Substitutions in a minibinder against a colicin E3-like ribonuclease domain

The target is a colicin E3-like ribonuclease domain-containing protein from Paenibacillus.

Target sequence: MRESSVNWAQMPASQYPFLMDKVPTNRKWKKERIYQDRKTGNFYHKDGLHGEIEAYDRRGKHIGVLTAEGDKHPIKGAVSRRRIPV

Starting binder sequence: NRRLRRLRRRLRRARRRLRRAQQQMVYAEIYAYYQRIVEAGENAGQGNSPATQQARQQRQQARQQYQQVDQQVDEIGEEIEELEAQIEAAEA

Co-folded model of the target and the binder:
């Protein structure tokens, strides 16, 4: 088992490794800053309660959940009705 | 203000409960650990071995625990939002 784990829910989004090379936008969703990957157009924001990253395509459709390091979440996946405004 | 002190105490307690619940989100890592064991057993033709079967059971338990903690975190989050709103209203 892991010796220690970061409590990512308590960490600011700026310290999430996956988000460090994404461009912060001037928009927020539920009080969380929206980031964009300039290469793919995908949008991301921290899920502050769970310490996870919500991922959306360039049209705002939810495409999955990532860990703070950017790995595919082992349990959670895309929710077909979940969207953010674009 | 006696009301404000009571509300702030409740908020501090709810935040401590939230932090403890968030630490239990490690069940996702436990799930991933056993998933790798299951995959290794299946890839080796050992899918019906006792070790692989036990790993499947542990994976299922981790999923169930993760789901319970995930819901608990949501519930505590809602409580914190309500307390913050009540404190904001009382400070106005």
């Amino acid at each position: 088992m892991r010796e220690s784990s970061v409590n990512w829910a308590q960490m600011p989004a700026s310290q999430y490794p996956f988000l460090m090379d994404k461009v912060p936008t001037n928009r927020k969703w539920k009080k969380e800053r929206i980031y964009q990957d300039r290469k793919t157009g995908n949008f991301y924001h921290k899920d502050g309660l769970h310490g996870e990253i919500e991922a959306y395509d360039r049209r705002g459709k939810h495409i999955g959940v990532l860990t703070a390091e950017g790995d595919k979440h082992p349990i959670k996946g895309a929710v077909s009705r979940r969207r953010i405004p674009v | 203000n006696r009301r404000l002190r009571r509300l702030r105490r409740r908020l501090r307690r709810a935040r401590r409960r939230l932090r403890r619940a968030q630490q239990q989100m490690v069940y996702a890592e436990i799930y991933a650990y056993y998933q790798r064991i299951v995959e290794a057993g299946e890839n080796a033709g050992q899918g019906n071995s006792p070790a692989t079967q036990q790993a499947r059971q542990q994976r299922q338990q981790a999923r169930q625990q993760y789901q319970q903690v995930d819901q608990q975190v949501d519930e505590i989050g809602e409580e914190i939002e309500e307390l913050e709103a009540q404190i904001e209203a009382a400070e106005a």

All structures and binding effects described here are predicted by computation, not measured in a laboratory.

Problem: How does the starting binder fare with A28M in helix 1 and V73L in helix 2?

Solution: Predicted binding is much weaker. Originally, A28 grazes target H73, P74 and I75, while V73 rests against target L49 and H50. The larger side chains may crowd these sites, but the design has no reliable pose to confirm this.

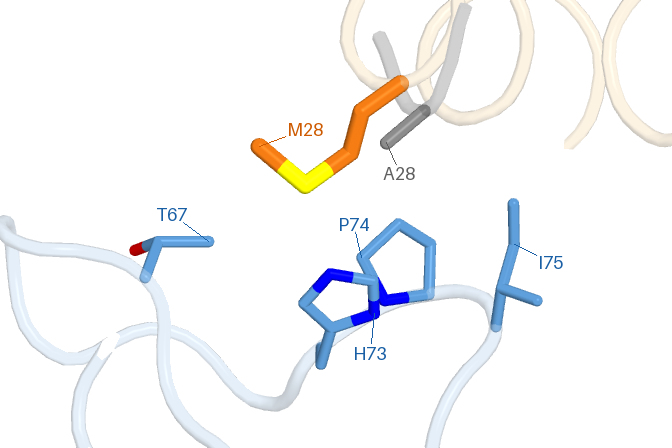
Binder substitution A28M near target T67, H73, P74 and I75, with the old side chain gray, the new one orange and target residues blue. Here and below, any dashes link polar atoms that lie close in one sampled model; the description keeps to bonds found in a majority of the models.

Problem: What happens with Q35E in helix 1 and R63E in helix 2?

Solution: The pair is predicted to be neutral. Binder position 35 makes no lasting contact either way, and position 63 only brushes target I75, so the new negative charges probably have little to disturb. The starting design stays.

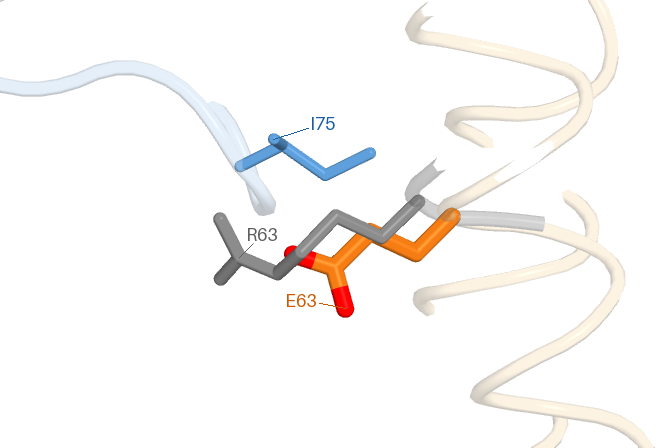
R63E beside target I75.

Problem: What do A28V in helix 1 and D74N in helix 2 do to the starting design?

Solution: They are predicted to be harmless, though not worth keeping. V28 settles against target P74, and N74 preserves the hydrogen bond to target H50, apparently without needing a charge. Meanwhile, binder M25 loses its contact with target H50, and binder Y66 its hydrogen bond to target H73.

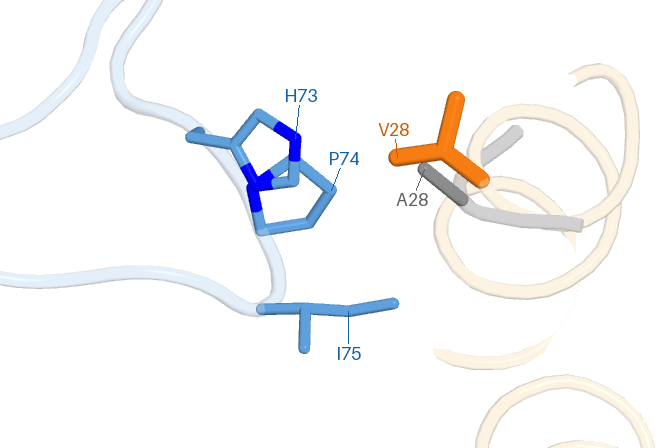
A28V with target H73, P74 and I75.

Problem: How does the starting design respond to Y31A in helix 1 and D70S in helix 2?

Solution: The modelled interaction gets stronger, making this the best design so far. Y31 lies against target P74 and I75, whereas A31 touches just P74. D70 forms a hydrogen bond to target H50 and a salt bridge to K76, but sits near the like-charged E52; S70 merely skims H50.

Removing bulk and repulsion may let the helices seat better, though neither substitution is tested alone. The backbone of binder R19 gains a hydrogen bond to target N7, E29 gains one to target W8, and R63 meets target I75, while V73 leaves target H50.

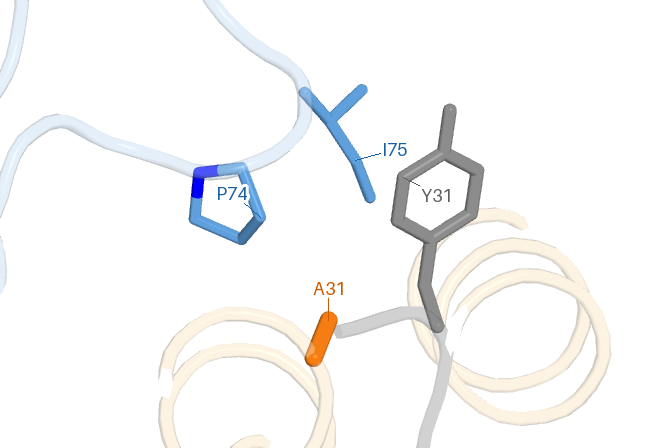
Y31A next to target P74 and I75.

Problem: With Y31A and D70S carried forward, what follows from R19L and R36A in helix 1?

Solution: They are predicted to be strongly deleterious. L19 still touches target Q10, but the backbone hydrogen bond to target N7 disappears, and A36 cannot keep arginine's salt bridge to target D71. Binder E29 also loses target W8 and approaches the like-charged E52. These changes may add up to the decline.

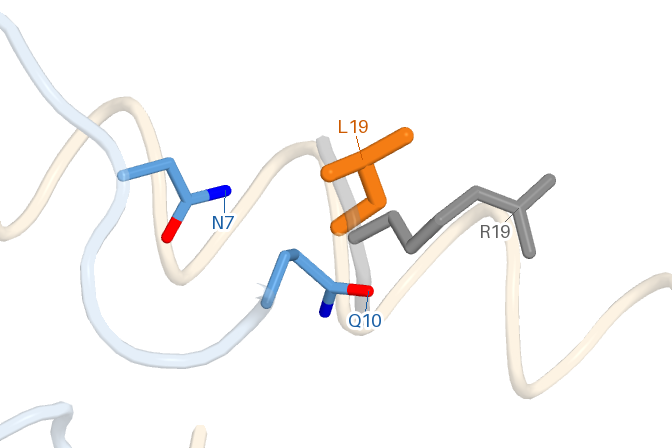
R19L with target N7 and Q10.

Problem: What is the effect of Q23Y and I30Q, both in helix 1?

Solution: Predicted binding is far weaker. In the best design so far, Q23 touches target N7 and I30 touches target M1. A bulky ring at the first site or a polar group at the second could be unfavorable, but the new placement is too uncertain to tell.

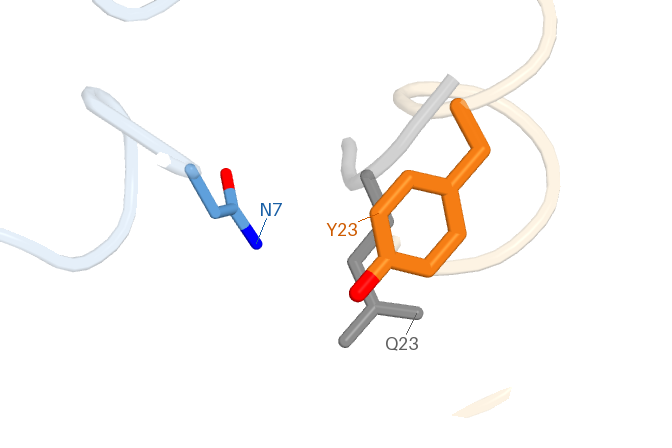
Q23Y near target N7.

Problem: How do R63Q and V73F in helix 2 compare with the best design so far?

Solution: The modelled interaction gets much weaker, and no dependable pose emerges. R63 normally hydrogen-bonds to the backbone of target P74 and lies along I75, while V73 meets target L49. Phenylalanine may be too large there, although R63Q could also contribute.

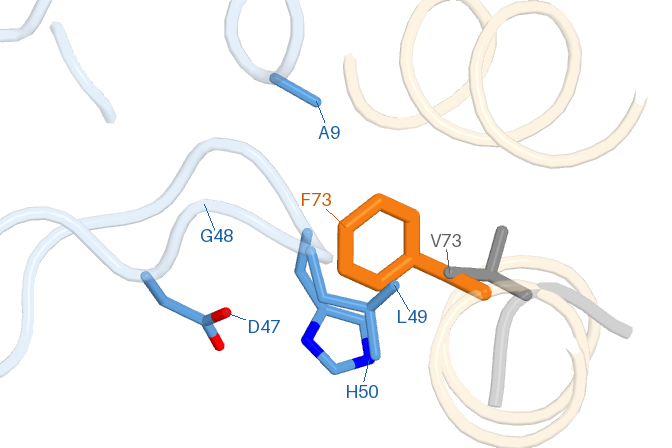
V73F overlaid on the earlier design's pose, with target A9, D47, G48, L49 and H50.

Problem: What comes of M25Q in helix 1 with V73H in helix 2?

Solution: The combination is predicted to be very harmful. M25 and V73 offer nonpolar surfaces to target H50 and L49, respectively. Polar replacements plausibly suit this patch poorly, though their contacts cannot be modelled reliably.

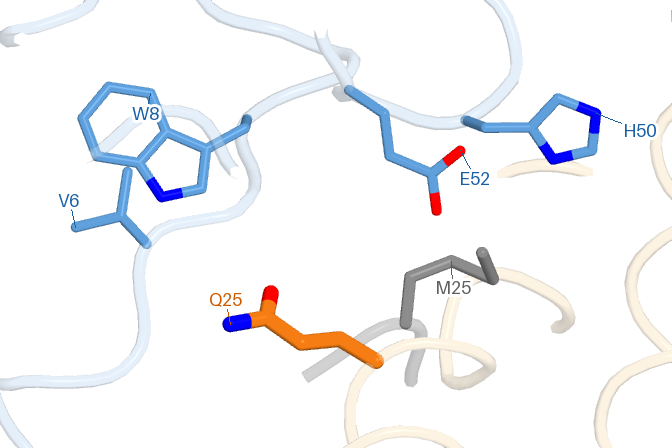
M25Q among target V6, W8, H50 and E52.

Problem: What happens when helix 1 takes A28F and E29W?

Solution: Predicted binding weakens sharply. Where A28 only grazes the target, F28 presses on target T67, H73 and P74. W29 trades glutamate's hydrogen bond to target W8 for contact with target R2. The binder shifts, losing its contacts with target N7 and the bond from binder Y66 to target H73, which suggests that the rings fit only by displacing it.

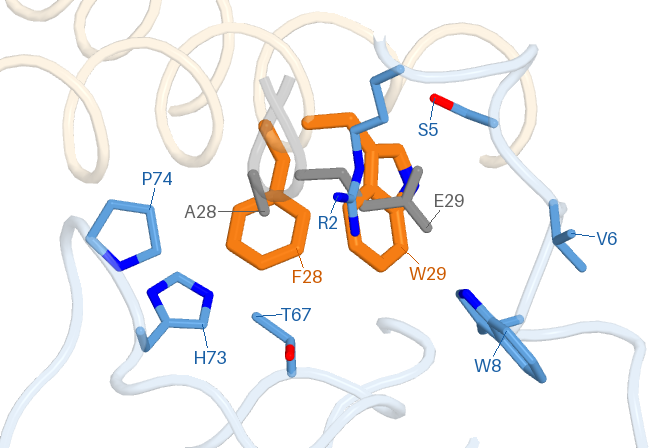
A28F and E29W with target R2, S5, V6, W8, T67, H73 and P74.

Problem: What about A28K and E29R at the same helix 1 positions?

Solution: These are predicted to be highly deleterious, leaving no trustworthy pose. Lysine may crowd the spot near target E52, H73 and P74, and arginine cannot accept a hydrogen bond from target W8 as E29 can.

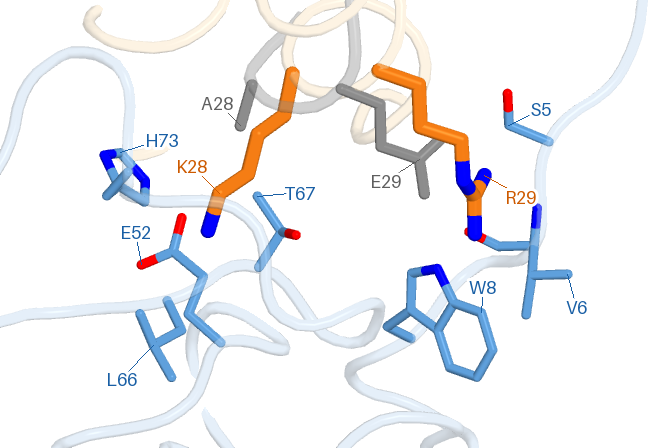
A28K and E29R overlaid on the earlier design's pose, with target S5, V6, W8, E52, L66, T67 and H73.

Problem: How does the binder fare with Y34F in helix 1 and D74R in helix 2?

Solution: The modelled interaction becomes far weaker, with no settled placement. Y34 ordinarily touches target M1, and D74 hydrogen-bonds to target H50. Y34F removes only a hydroxyl, so the long, positive arginine is the likelier cause, though unproven.

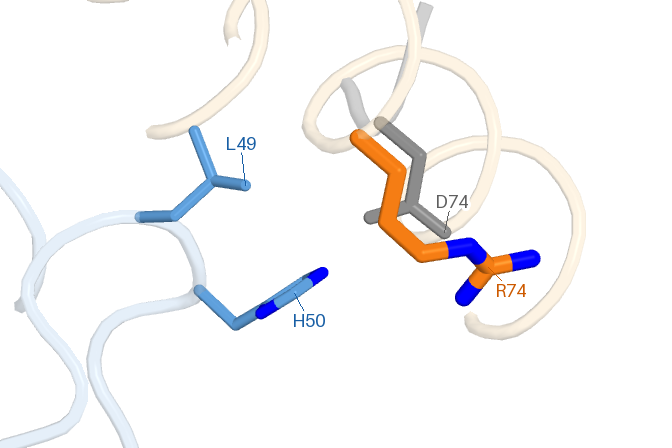
D74R overlaid on the earlier design's pose, with target L49 and H50.

Problem: What is the outcome of A28V in helix 1 with D74V in helix 2?

Solution: Predicted binding is much weaker, and the pose is unresolved. A28V is tolerated alongside D74N in the starting design, so suspicion falls on V74, which offers target H50 neither a polar group nor much reach. The inference is tentative, because Y31A and D70S are now present.

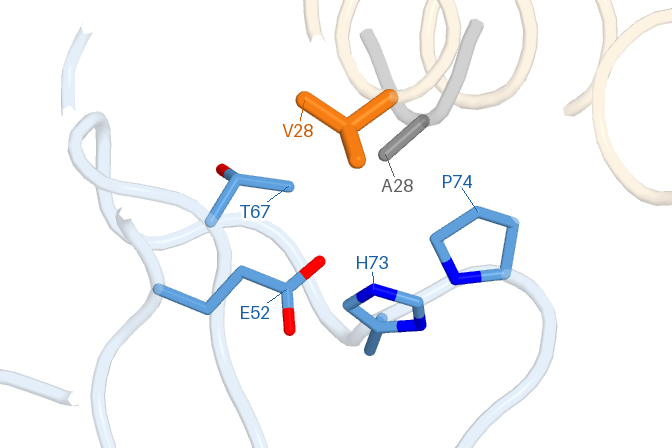
A28V overlaid on the earlier design's pose, with target E52, T67, H73 and P74.

Problem: What do R63V and E78R in helix 2 bring?

Solution: They are predicted to be beneficial, and both join the best design so far. V63 gives up arginine's hydrogen bond to the backbone of target P74 but stays against I75, a natural partner for a nonpolar side chain. Binder A28 now rests on target H73. Position 78 has no lasting target contact before or after, yet could act through overall charge or helix stability, so the credit cannot be assigned.

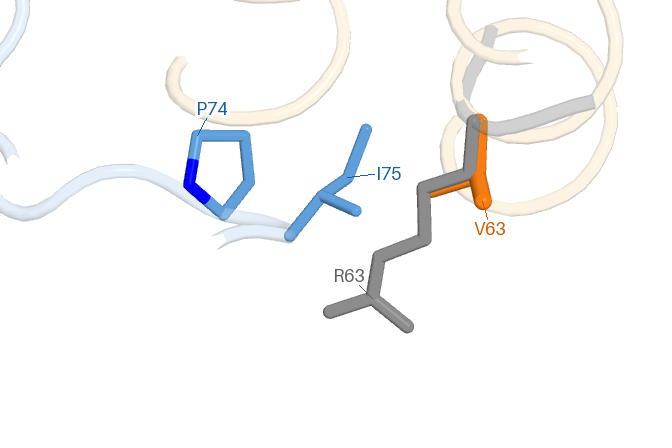
R63V beside target P74 and I75.

Problem: With R63V and E78R carried forward, what follows from D74K and G77A in helix 2?

Solution: The pair is predicted to be severely harmful, and the binder cannot be placed reliably. A positive side chain again replaces the aspartate bonded to target H50. G77 lies just beside target L49, where even an added methyl group might intrude.

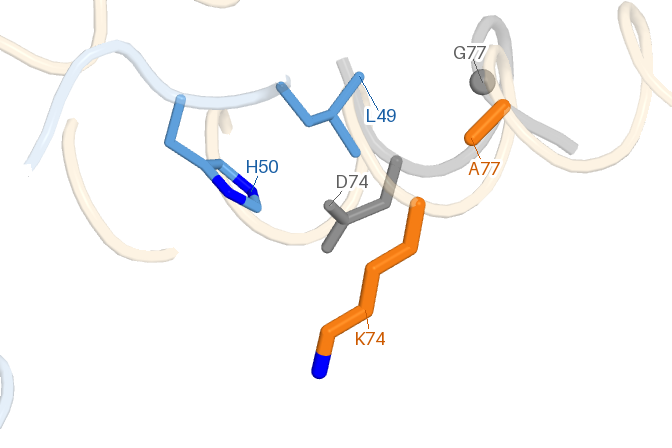
D74K and G77A overlaid on the earlier design's pose, with target L49 and H50.

Problem: How do M25L in helix 1 and V73I in helix 2 perform?

Solution: Predicted binding is about the same, so neither is kept. L25 maintains contact with target H50, and I73 reaches H50 as well as L49. Binder S70 gains a hydrogen bond to target H50, while contacts from R19 to target N7 and A28 to target H73 lapse. Isoleucine branches near the backbone like valine, which may explain why it fits where leucine, in an earlier pair, seemingly does not.

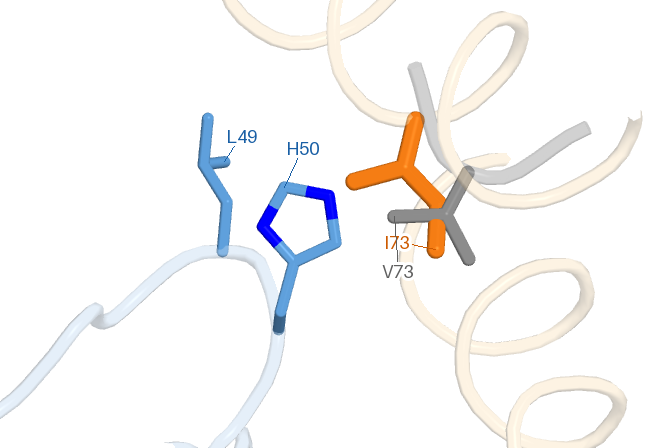
V73I with target L49 and H50.

Problem: What results from Q23R in helix 1 and E82S in helix 2?

Solution: They are predicted to be neutral and are not adopted. R23 lies against target N7, which Q23 only brushes in the best design so far, and position 82 has no lasting contact either way. Both sites appear peripheral.

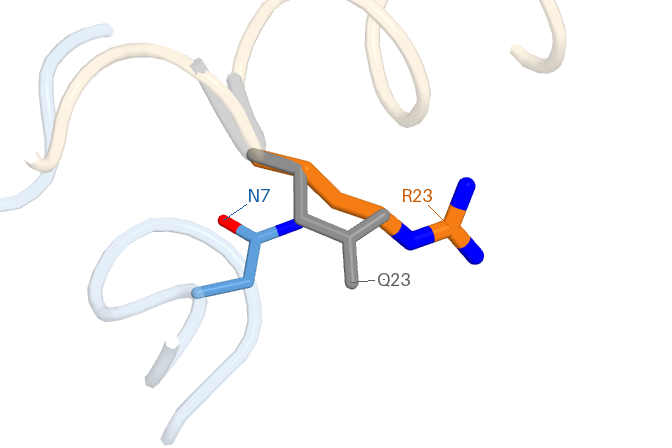
Q23R beside target N7.

Problem: What is the effect of E29L in helix 1 with R59E in helix 2?

Solution: The modelled interaction gets weaker. Leucine cannot hydrogen-bond to target W8 and instead meets target P74, while E59 loses arginine's faint contact with P74. The binder shifts, with Y33 reaching target P74 and R36 exchanging its salt bridge to target D71 for a bond to the P74 backbone. E29 may therefore help hold the helix in position.

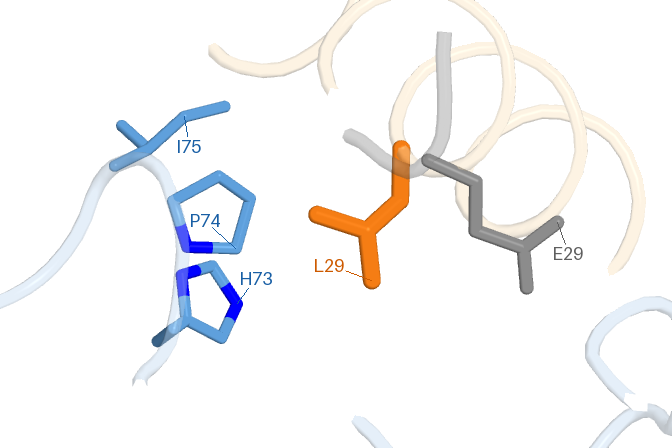
E29L with target H73, P74 and I75, the old binder overlaid on the new pose.

Problem: What happens with Q22N and R36K in helix 1?

Solution: Predicted binding is far weaker. Q22 touches target A9 and hydrogen-bonds to target Q10 and the L49 backbone, whereas N22 retains only the A9 contact. K36 preserves the salt bridge to target D71, so the likelier cause is that asparagine, one carbon shorter, cannot reach glutamine's partners.

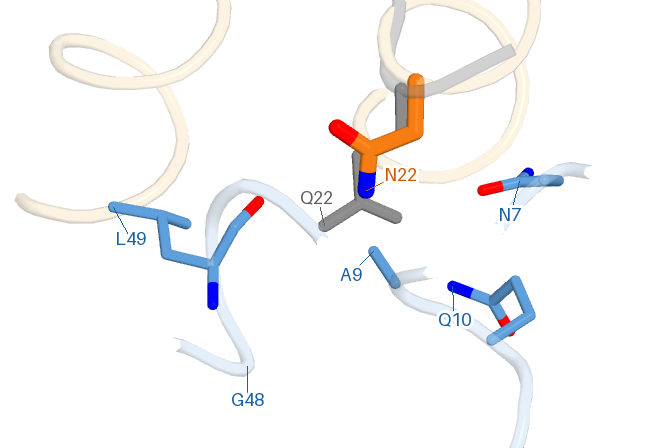
Q22N with target N7, A9, Q10, G48 and L49.

Problem: How do A28P in helix 1 and D74E in helix 2 fare?

Solution: They are predicted to be harmless but are not retained. P28 adds contact with target P74 to that with H73, and E74 rests on target H50 without aspartate's hydrogen bond. New bonds from binder Q22 to the target G48 backbone and S70 to target H50 may compensate. The R19 backbone bond and R36 salt bridge both vanish, so neither seems indispensable.

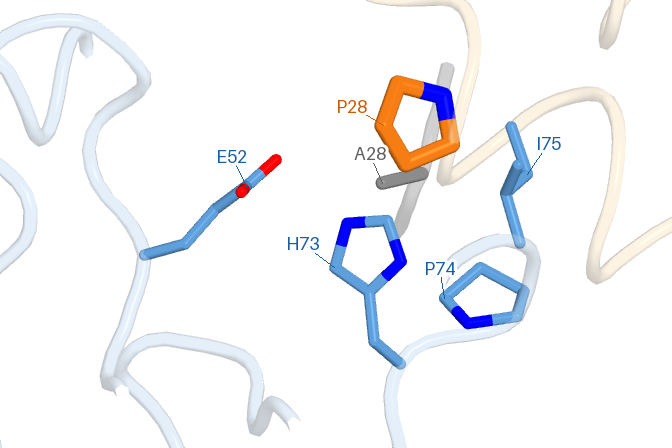
A28P with target E52, H73, P74 and I75.

The best design overall carries Y31A, R63V, D70S and E78R. Its predicted binding is much stronger than the starting design's, and its interface is modelled with confidence.

Final binder sequence: NRRLRRLRRRLRRARRRLRRAQQQMVYAEIAAYYQRIVEAGENAGQGNSPATQQARQQRQQAVQQYQQVSQQVDEIGREIEELEAQIEAAEA

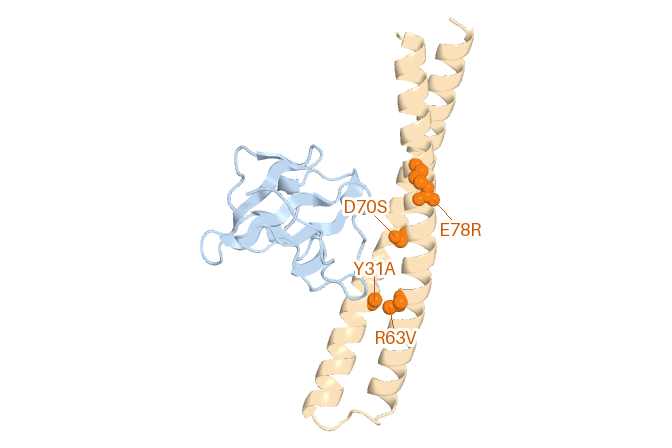
The final complex, with the target pale blue, the binder pale orange and side chains that differ from the start as orange spheres.

The predictions favor nonpolar side chains around target L49 and H50: binder L18, methionine or leucine at 25, and valine or isoleucine at 73. Along target H73, P74 and I75, they favor compact residues at binder positions 28, 31, 32 and 63. Binder Y66 also lies on this stretch and hydrogen-bonds to target E52 and K76, though it is never varied.

The favored polar residues are binder Q22, reaching target Q10 and the L49 backbone; E29, bonding to target W8; and aspartate, asparagine or glutamate at 74, facing target H50. The best design also has R19 against target Q10, a positive residue at 36 near target D71, and a small, uncharged serine at 70.

With the caution that every substitution is tested in a pair, the predictions argue against large side chains at binder position 28, leucine or rings at 73, shortening Q22, replacing E29 with nonpolar or positive residues, and placing valine or a positive charge at 74.